# Fitting a minibinder to a DUF2141 domain-containing protein

The most distinctive residue of our site was a tryptophan, carried on a loop with leucine, proline and isoleucine for neighbours. It belonged to a DUF2141 domain-containing protein from Brevundimonas, the target for a minibinder of 67 residues.

The target sequence: MKLAIAAMVLGSASPAVASDLTLDIATPGRGGAIAVAVYSDAAAFRRGEGALMMRTVPCNGTGTTAVVLKGLPPGRYAVAAFHDTDGDGDLSLWPIGVPKEAYGFSNNARGRFGPPPFEAAAIDLPAGGIRRAIALR

The starting binder: QRFAPKYTGDAKTREGARALVEEFARLLAEETGKKVDIDEVLREFDENWDPATDLDDYFERVIELAQ

Co-folded model of the target and the binder:
């Protein structure tokens, strides 16, 4: 019974195993940029800080912009995204924490009182890559 | 870098959500120069409070009420 030992060679983020996560991000307006963050840790996702990977791309003005996240090993991830209309790199908030910019999460998950649970937003990224849509509001 | 709302107070309770909506209306009026009738905002909140509703829906309604 040699099973568990092989599984303990954690696929340790080998570059040879990386796959693409492609996100079609719909925004309410043109201009500005789209900022995307990828999380593998549920607590980090719920805080909205400490992303595993981040990417910012300009909006292309067609209403939907493809964002390709490379270098991720196969695994389970949650994604947060926002329409960065002023280019400051942060989701702009009113002083009481209400967003000023359109935002969203993978699976179009939403929380009633904050970010959704990680499990609601979770995507299983296979070795062959995957494509998902997120609508920001 | 921040990718999510970060509400102050206890947003899960009616009292906390109501306080957030009231303060948002004041901040919106200050920052935009629009007039916001706080009594109307709170009346609509009280009439439509539902713990299953996203807080974003209440904030969007305040924006709609701003003049």

All structures and outcomes here were computed from models of the complex, not measured. Each mutant was made from the best design so far, the incumbent, and compared with it. Substitutions were always in the binder.

## T53N

We began in a binder loop, where Thr53 only grazed the target's Arg112. With T53N, predicted binding was about the same. Asparagine brushed that arginine just as lightly, so trading small polar side chains apparently mattered little here. The starting design remained the incumbent.

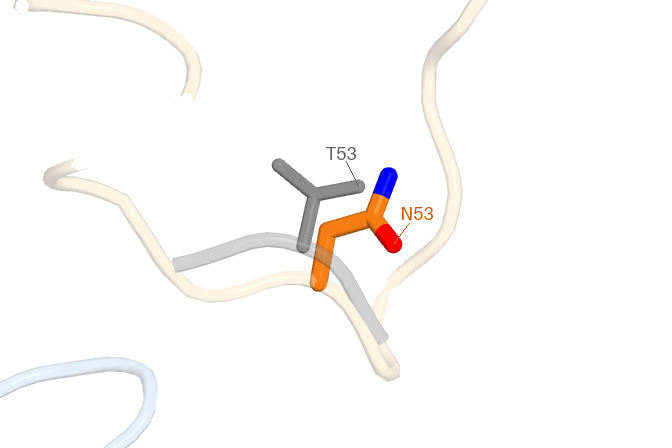
T53N, with no target residue near enough to draw; close-ups show the old side chain in gray, the new in orange and target residues in blue. Each close-up shows one of several predicted models, with close polar atoms joined by dashes; the text follows the consensus of the predictions, so the two can differ.

## P5Y

Near the binder's N terminus, P5Y replaced a proline that rested against the target's Pro99 and Tyr103. Predicted binding was weaker. The mutant could not be placed reliably, so we could only infer that proline's compact shape or backbone stiffness was missed.

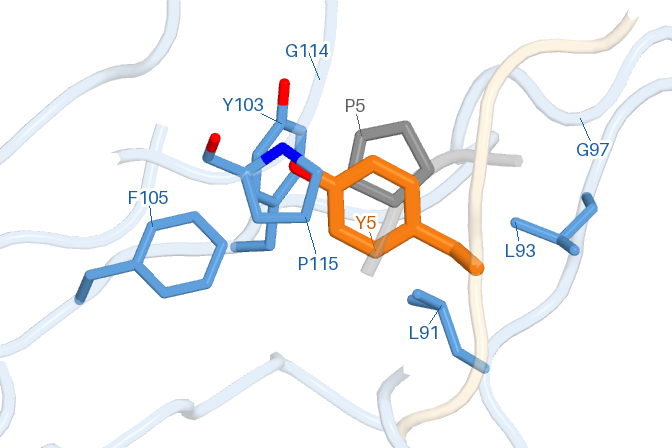
P5Y among target residues including Leu91, Tyr103 and Phe105.

## D54P

D54P removed a loop aspartate that formed a salt bridge with the target's Arg137. This mutant was predicted to bind more strongly and became the incumbent.

Pro54 merely skimmed target residues Arg110, Gly111 and Arg112, while the binder's Phe3 lost its contacts with the target's Gly48 and Met54. The contacts therefore did not explain the gain. Proline restricts the backbone, and it may have steadied the loop leading into the binder's third helix.

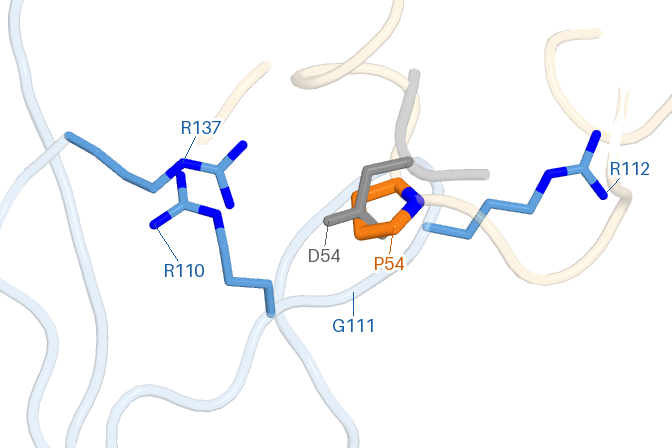
D54P beside the target's Arg110, Gly111, Arg112 and Arg137.

## L20F

In the binder's first helix, Leu20 lay against the target's Ile96. L20F made predicted binding much weaker. No dependable pose emerged, but a rigid aromatic ring may have fitted poorly in a space suited to leucine.

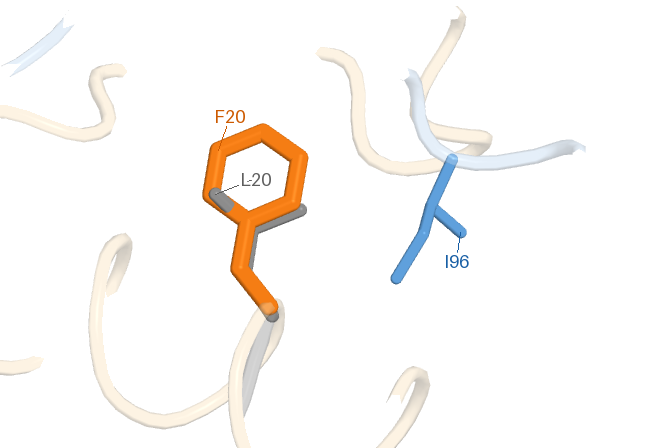
L20F overlaid on the earlier pose, with the target's Ile96.

## P5Y and T8I

Next, P5Y was paired with T8I. Pro5 touched the target's Pro99 and Tyr103, while Thr8, in the same binder loop, met the target's Ile96 through packing and a hydrogen bond between backbones.

Predicted binding was far weaker, and the arrangement of the complex was uncertain. Tyrosine had already been unfavorable at position 5, but on a different incumbent, so the share due to T8I could not be separated.

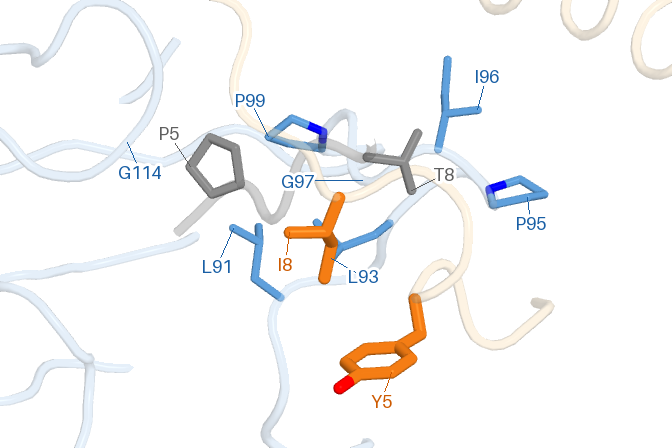
P5Y and T8I superimposed on the earlier pose, near the target's Ile96, Gly97 and Pro99.

## R2K and L28R

R2K altered a loop arginine that hydrogen-bonded with the target's Asp90 and Leu91 and leaned on Asp90 and Leu93. With it came L28R, at a first-helix leucine touching the target's loop tryptophan, Trp94. Together they weakened predicted binding.

Arg28 still reached the tryptophan, whereas Lys2 kept only the backbone hydrogen bond to Leu91. The losses at position 2 were a plausible cause, although the pair could not establish that.

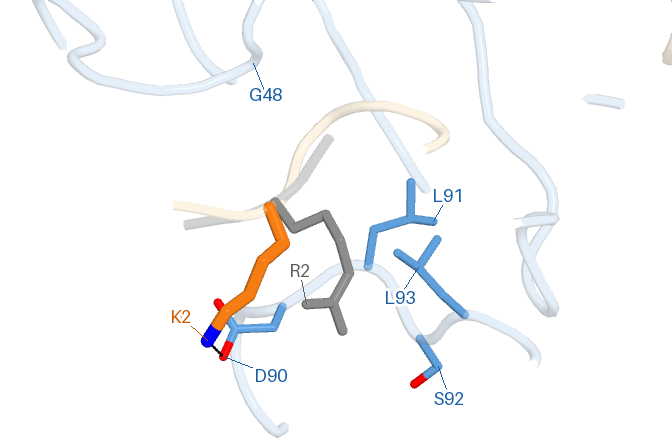
R2K with the target's Asp90, Leu91 and Leu93.

## F3V and E23I

The binder's Phe3 sat on a hydrophobic patch of target strands, formed by Ala35, Val36, Ala37, Ala80 and Phe82. Its first-helix Glu23 touched the target's Ile96. Combining F3V with E23I gave much weaker predicted binding.

The model offered no trustworthy new contacts. Valine was probably too short to cover a patch so rich in alanine, though E23I may also have contributed.

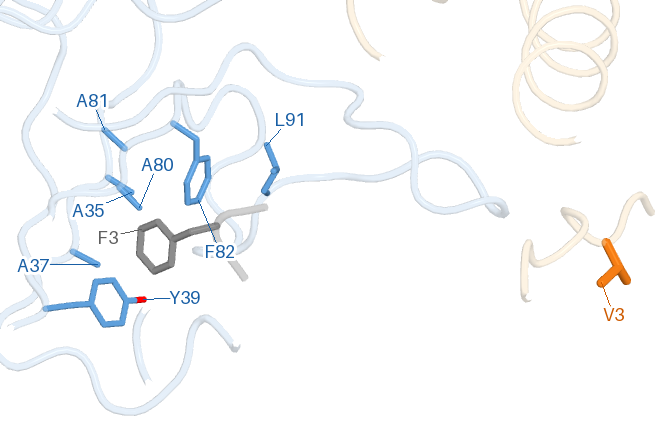
F3V laid onto the earlier pose, facing the target's Ala35, Ala37, Ala80 and Phe82.

## D57W

In the binder's third helix, D57W replaced an aspartate that paired with the target's Arg137. Binding was predicted to be far weaker, with no convincing placement of the mutant. A bulky, neutral ring presumably suited this arginine-rich surface less well than a small acid.

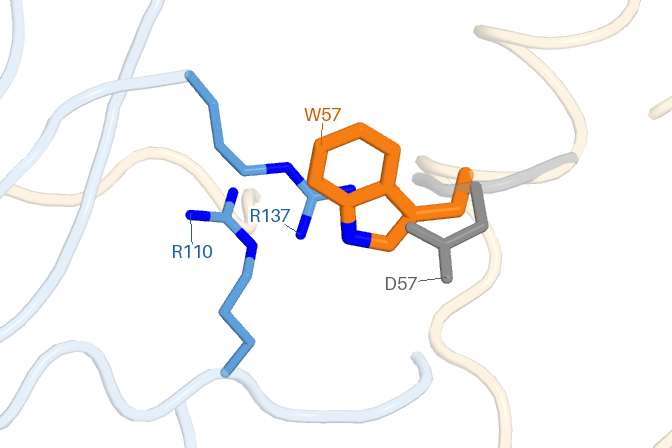
D57W on the earlier pose, beside the target's Arg110 and Arg137.

## F24W

F24W enlarged a first-helix ring that nestled against the target's Trp94 and Val98. The result was much weaker predicted binding. Without a reliable pose the reason stayed tentative, but the larger indole may have crowded the target's loop or the binder's own core.

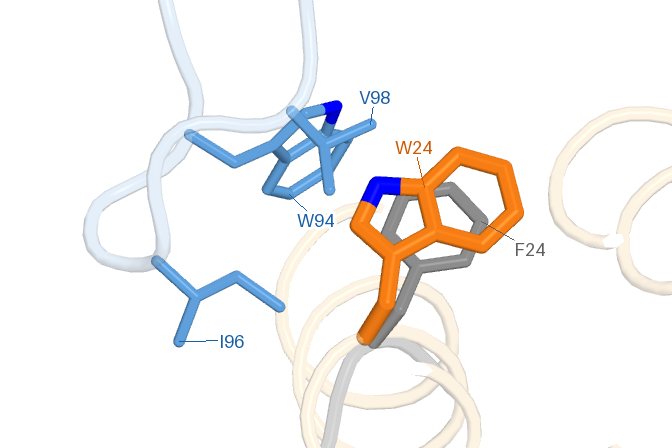
F24W overlaid on the earlier pose, with the target's Trp94, Ile96 and Val98.

## T53N beside Pro54

T53N then returned, on the incumbent carrying D54P. Thr53 still made only glancing contact with the target's Arg112. This time predicted binding was stronger, and the substitution was carried forward.

Asn53 itself hardly touched that arginine, but other contacts shifted. The binder's Phe3 recovered the target's Gly48 and Met54, and Pro54 settled against the target's Arg110. Meanwhile, binder residues Asp56 and Asp57 lost their respective salt bridges to target residues Arg110 and Arg137. Asparagine tolerates backbone angles that threonine disfavors, which perhaps became useful only with proline next door.

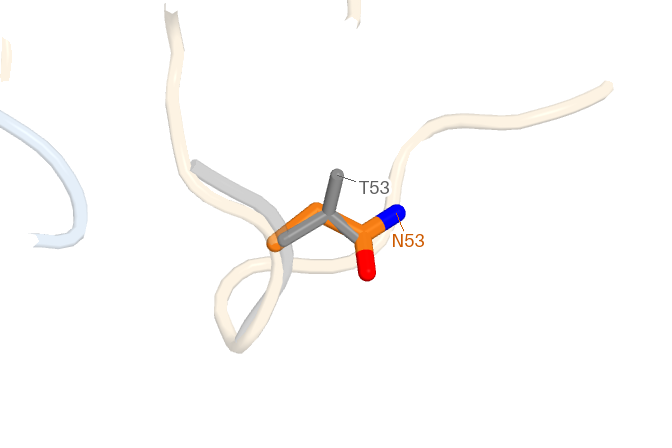
T53N, with no target residue within drawing distance.

## R2K

Here R2K came alone, at the arginine that engaged the target's Asp90, Leu91 and Leu93. Predicted binding weakened.

Lys2 kept the hydrogen bonds made by its backbone, but lost the packing and the side-chain hydrogen bond to Leu91. Since both residues are positive, arginine's flat, hydrogen-bonding guanidinium group seemed to supply something that charge alone could not.

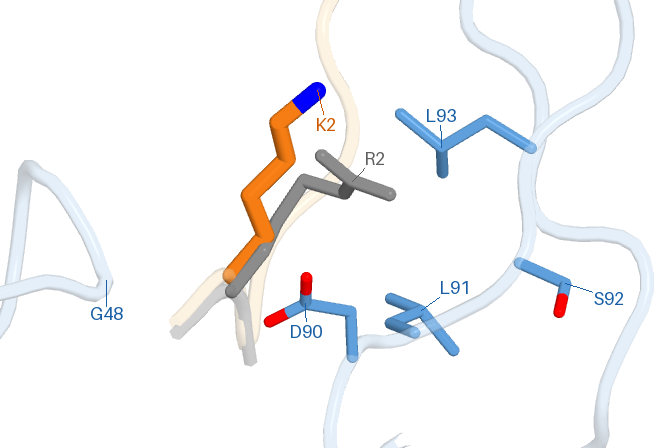
R2K alongside target residues Asp90, Leu91, Ser92 and Leu93.

## L20F with Asn53 and Pro54 in place

L20F also recurred, again replacing the leucine that touched the target's Ile96. Much weaker predicted binding followed.

Phe20 still met Ile96, and binder residues Pro5, Tyr7 and Ala11 gained contacts with the target's Pro115, Gly114 and Phe113, respectively. The binder's Asp57 lost a salt bridge to the target's Arg110. These changes did not readily explain so large an effect, although both attempts suggested that leucine was the better fit.

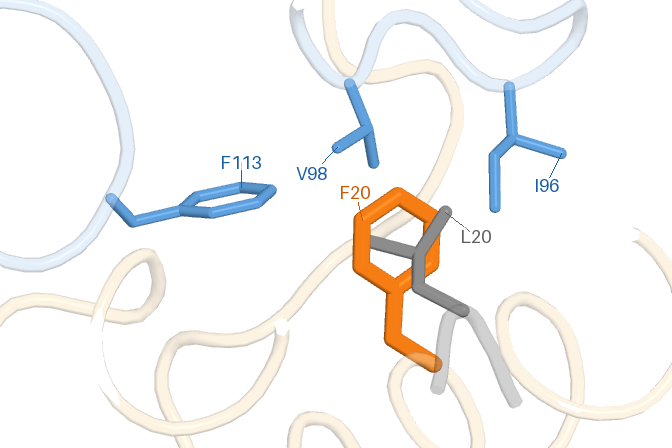
L20F near the target's Ile96, Val98 and Phe113.

## Y7A

Tyr7, in the binder's N-terminal loop, spanned the target's Gly97, Val98 and Phe113. Trimming it with Y7A left predicted binding far weaker. The mutant's position was unresolved, but a methyl group probably could not bridge two target loops as the ring had.

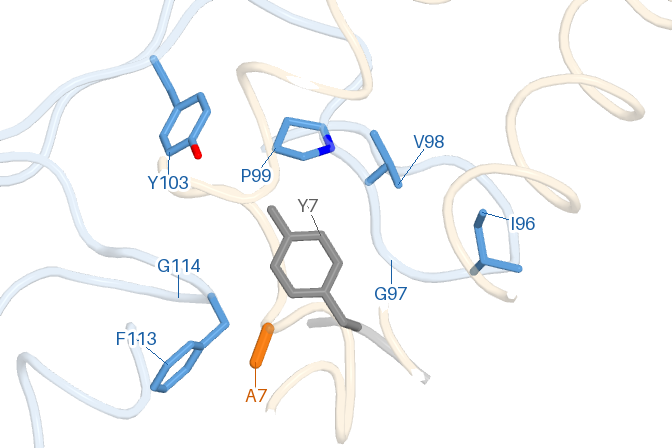
Y7A superimposed on the earlier pose, with the target's Gly97, Val98 and Phe113.

## A11T

A11T changed a loop alanine that scarcely reached the target's Phe113. The mutant was predicted to bind much more weakly.

Yet Thr11 now pressed against Phe113, and the binder's Phe24 gained contact with the target's Ile96, so the contacts offered no explanation. Threonine's branched side chain might have strained the binder's loop.

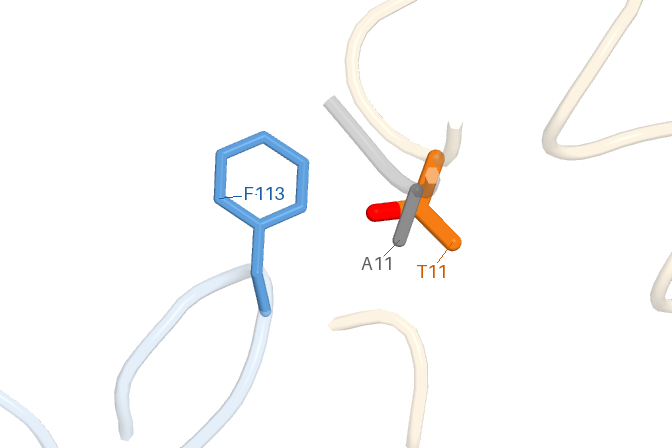
A11T next to the target's Phe113.

## F3M and P54S

F3M replaced the ring that covered the target's strand patch and Met54, while P54S replaced the proline lying against the target's Arg110. Predicted binding became far weaker, and no pose could be trusted. Both substitutions added flexibility, and either the lost ring or the loosened loop could have been responsible.

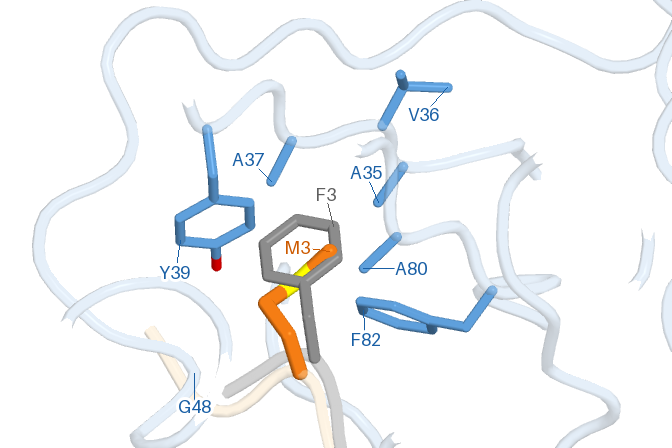
F3M with target residues including Ala35, Val36, Ala37 and Phe82.

## A4Y and K6Q

A4Y and K6Q both fell in the binder's N-terminal loop. Ala4 touched the target's Pro115, and Lys6 made a salt bridge with the target's Glu49 and a backbone hydrogen bond with its Gly97. Predicted binding was much stronger, making this mutant the incumbent.

Tyr4 lay against target residues Phe45, Arg47, Gly48, Phe105 and Pro115, and hydrogen-bonded to the backbone of Phe45. Gln6 gave up the salt bridge, kept the Gly97 bond and reached the target's Leu93. Nearby, the binder's Gln1 engaged the target's Gly89, while Phe3 gained the target's Ala81 and lost its Gly48 hydrogen bond.

Tyrosine plausibly filled space that alanine had left empty, with its hydroxyl anchoring the ring. Neither substitution was tried alone, however, so the credit belonged to the pair.

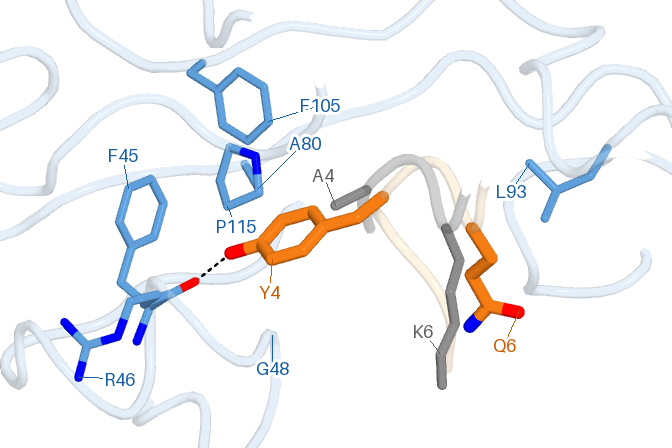
A4Y and K6Q among the target's Phe45, Gly48, Leu93, Phe105 and Pro115.

## D56N

In the binder's third helix, Asp56 both touched and hydrogen-bonded to the target's Tyr103. D56N produced weaker predicted binding.

Asn56 only brushed target residues Val98, Pro99 and Tyr103, although the binder's Asp57 regained its salt bridge to the target's Arg137. The carboxylate was probably a better acceptor for the tyrosine hydroxyl than the neutral amide.

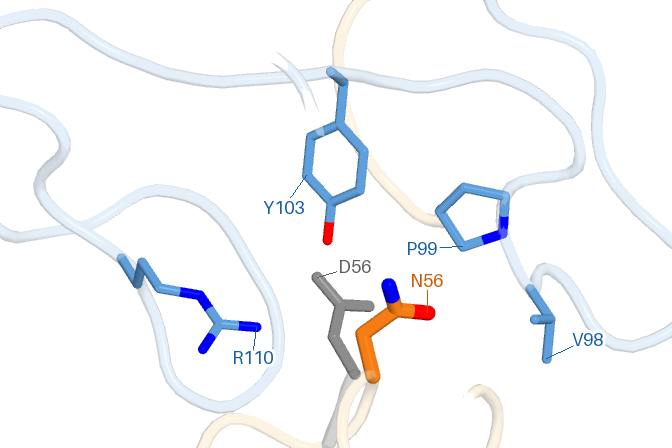
D56N with the target's Val98, Pro99, Tyr103 and Arg110.

## L28V

L28V shortened a first-helix leucine resting on the target's Trp94. Predicted binding was essentially unchanged, and the incumbent stayed. Val28 still touched the tryptophan, and the binder's Phe24 picked up the target's Ile96, so a smaller hydrophobic residue appeared sufficient.

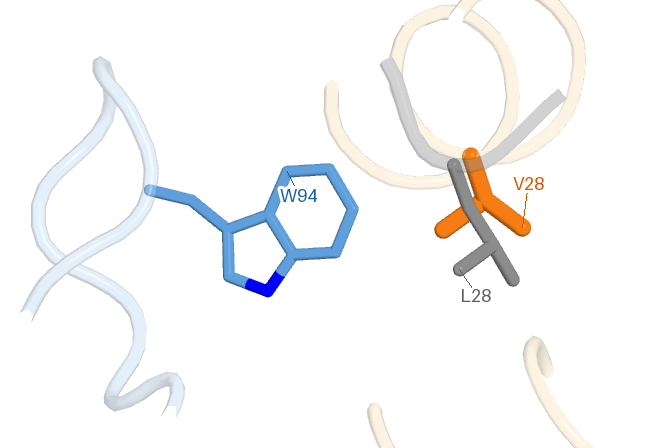
L28V against the target's Trp94.

## A4Y, K6Q, T53N and D54P together

The best design overall carried these four substitutions, all in loops. Its interface was modelled with confidence, and its predicted binding was much stronger than that of the starting binder.

Its sequence: QRFYPQYTGDAKTREGARALVEEFARLLAEETGKKVDIDEVLREFDENWDPANPLDDYFERVIELAQ

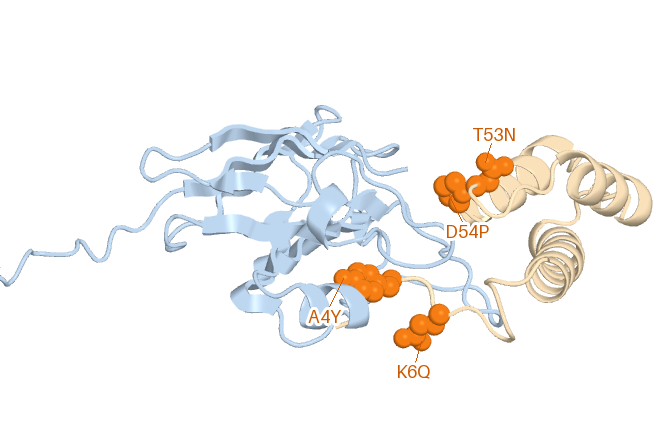
The whole complex, with the target in pale blue, the binder in pale orange and the A4Y, K6Q, T53N and D54P side chains as orange spheres.

So what did this target want? The predictions favored a binder whose N-terminal loop made backbone hydrogen bonds to the target's Leu91, Ile96 and Gly97. That loop did best with arginine at position 2, proline at 5, aromatic rings at 3 and 7, and tyrosine at 4 paired with glutamine at 6.

Against the target's Trp94 loop, they favored a hydrophobic helix face, with leucine at binder position 20, phenylalanine at 24, and leucine or valine at 28. Near the target's arginines and Tyr103, they favored the binder's Asn53 and Pro54, followed by aspartates at 56 and 57.

The changes to avoid were extra bulk at binder positions 5, 11, 20, 24 and 57, and loss of the ring at 7 and probably at 3. Even close chemical relatives, lysine at 2 and asparagine at 56, weakened predicted binding.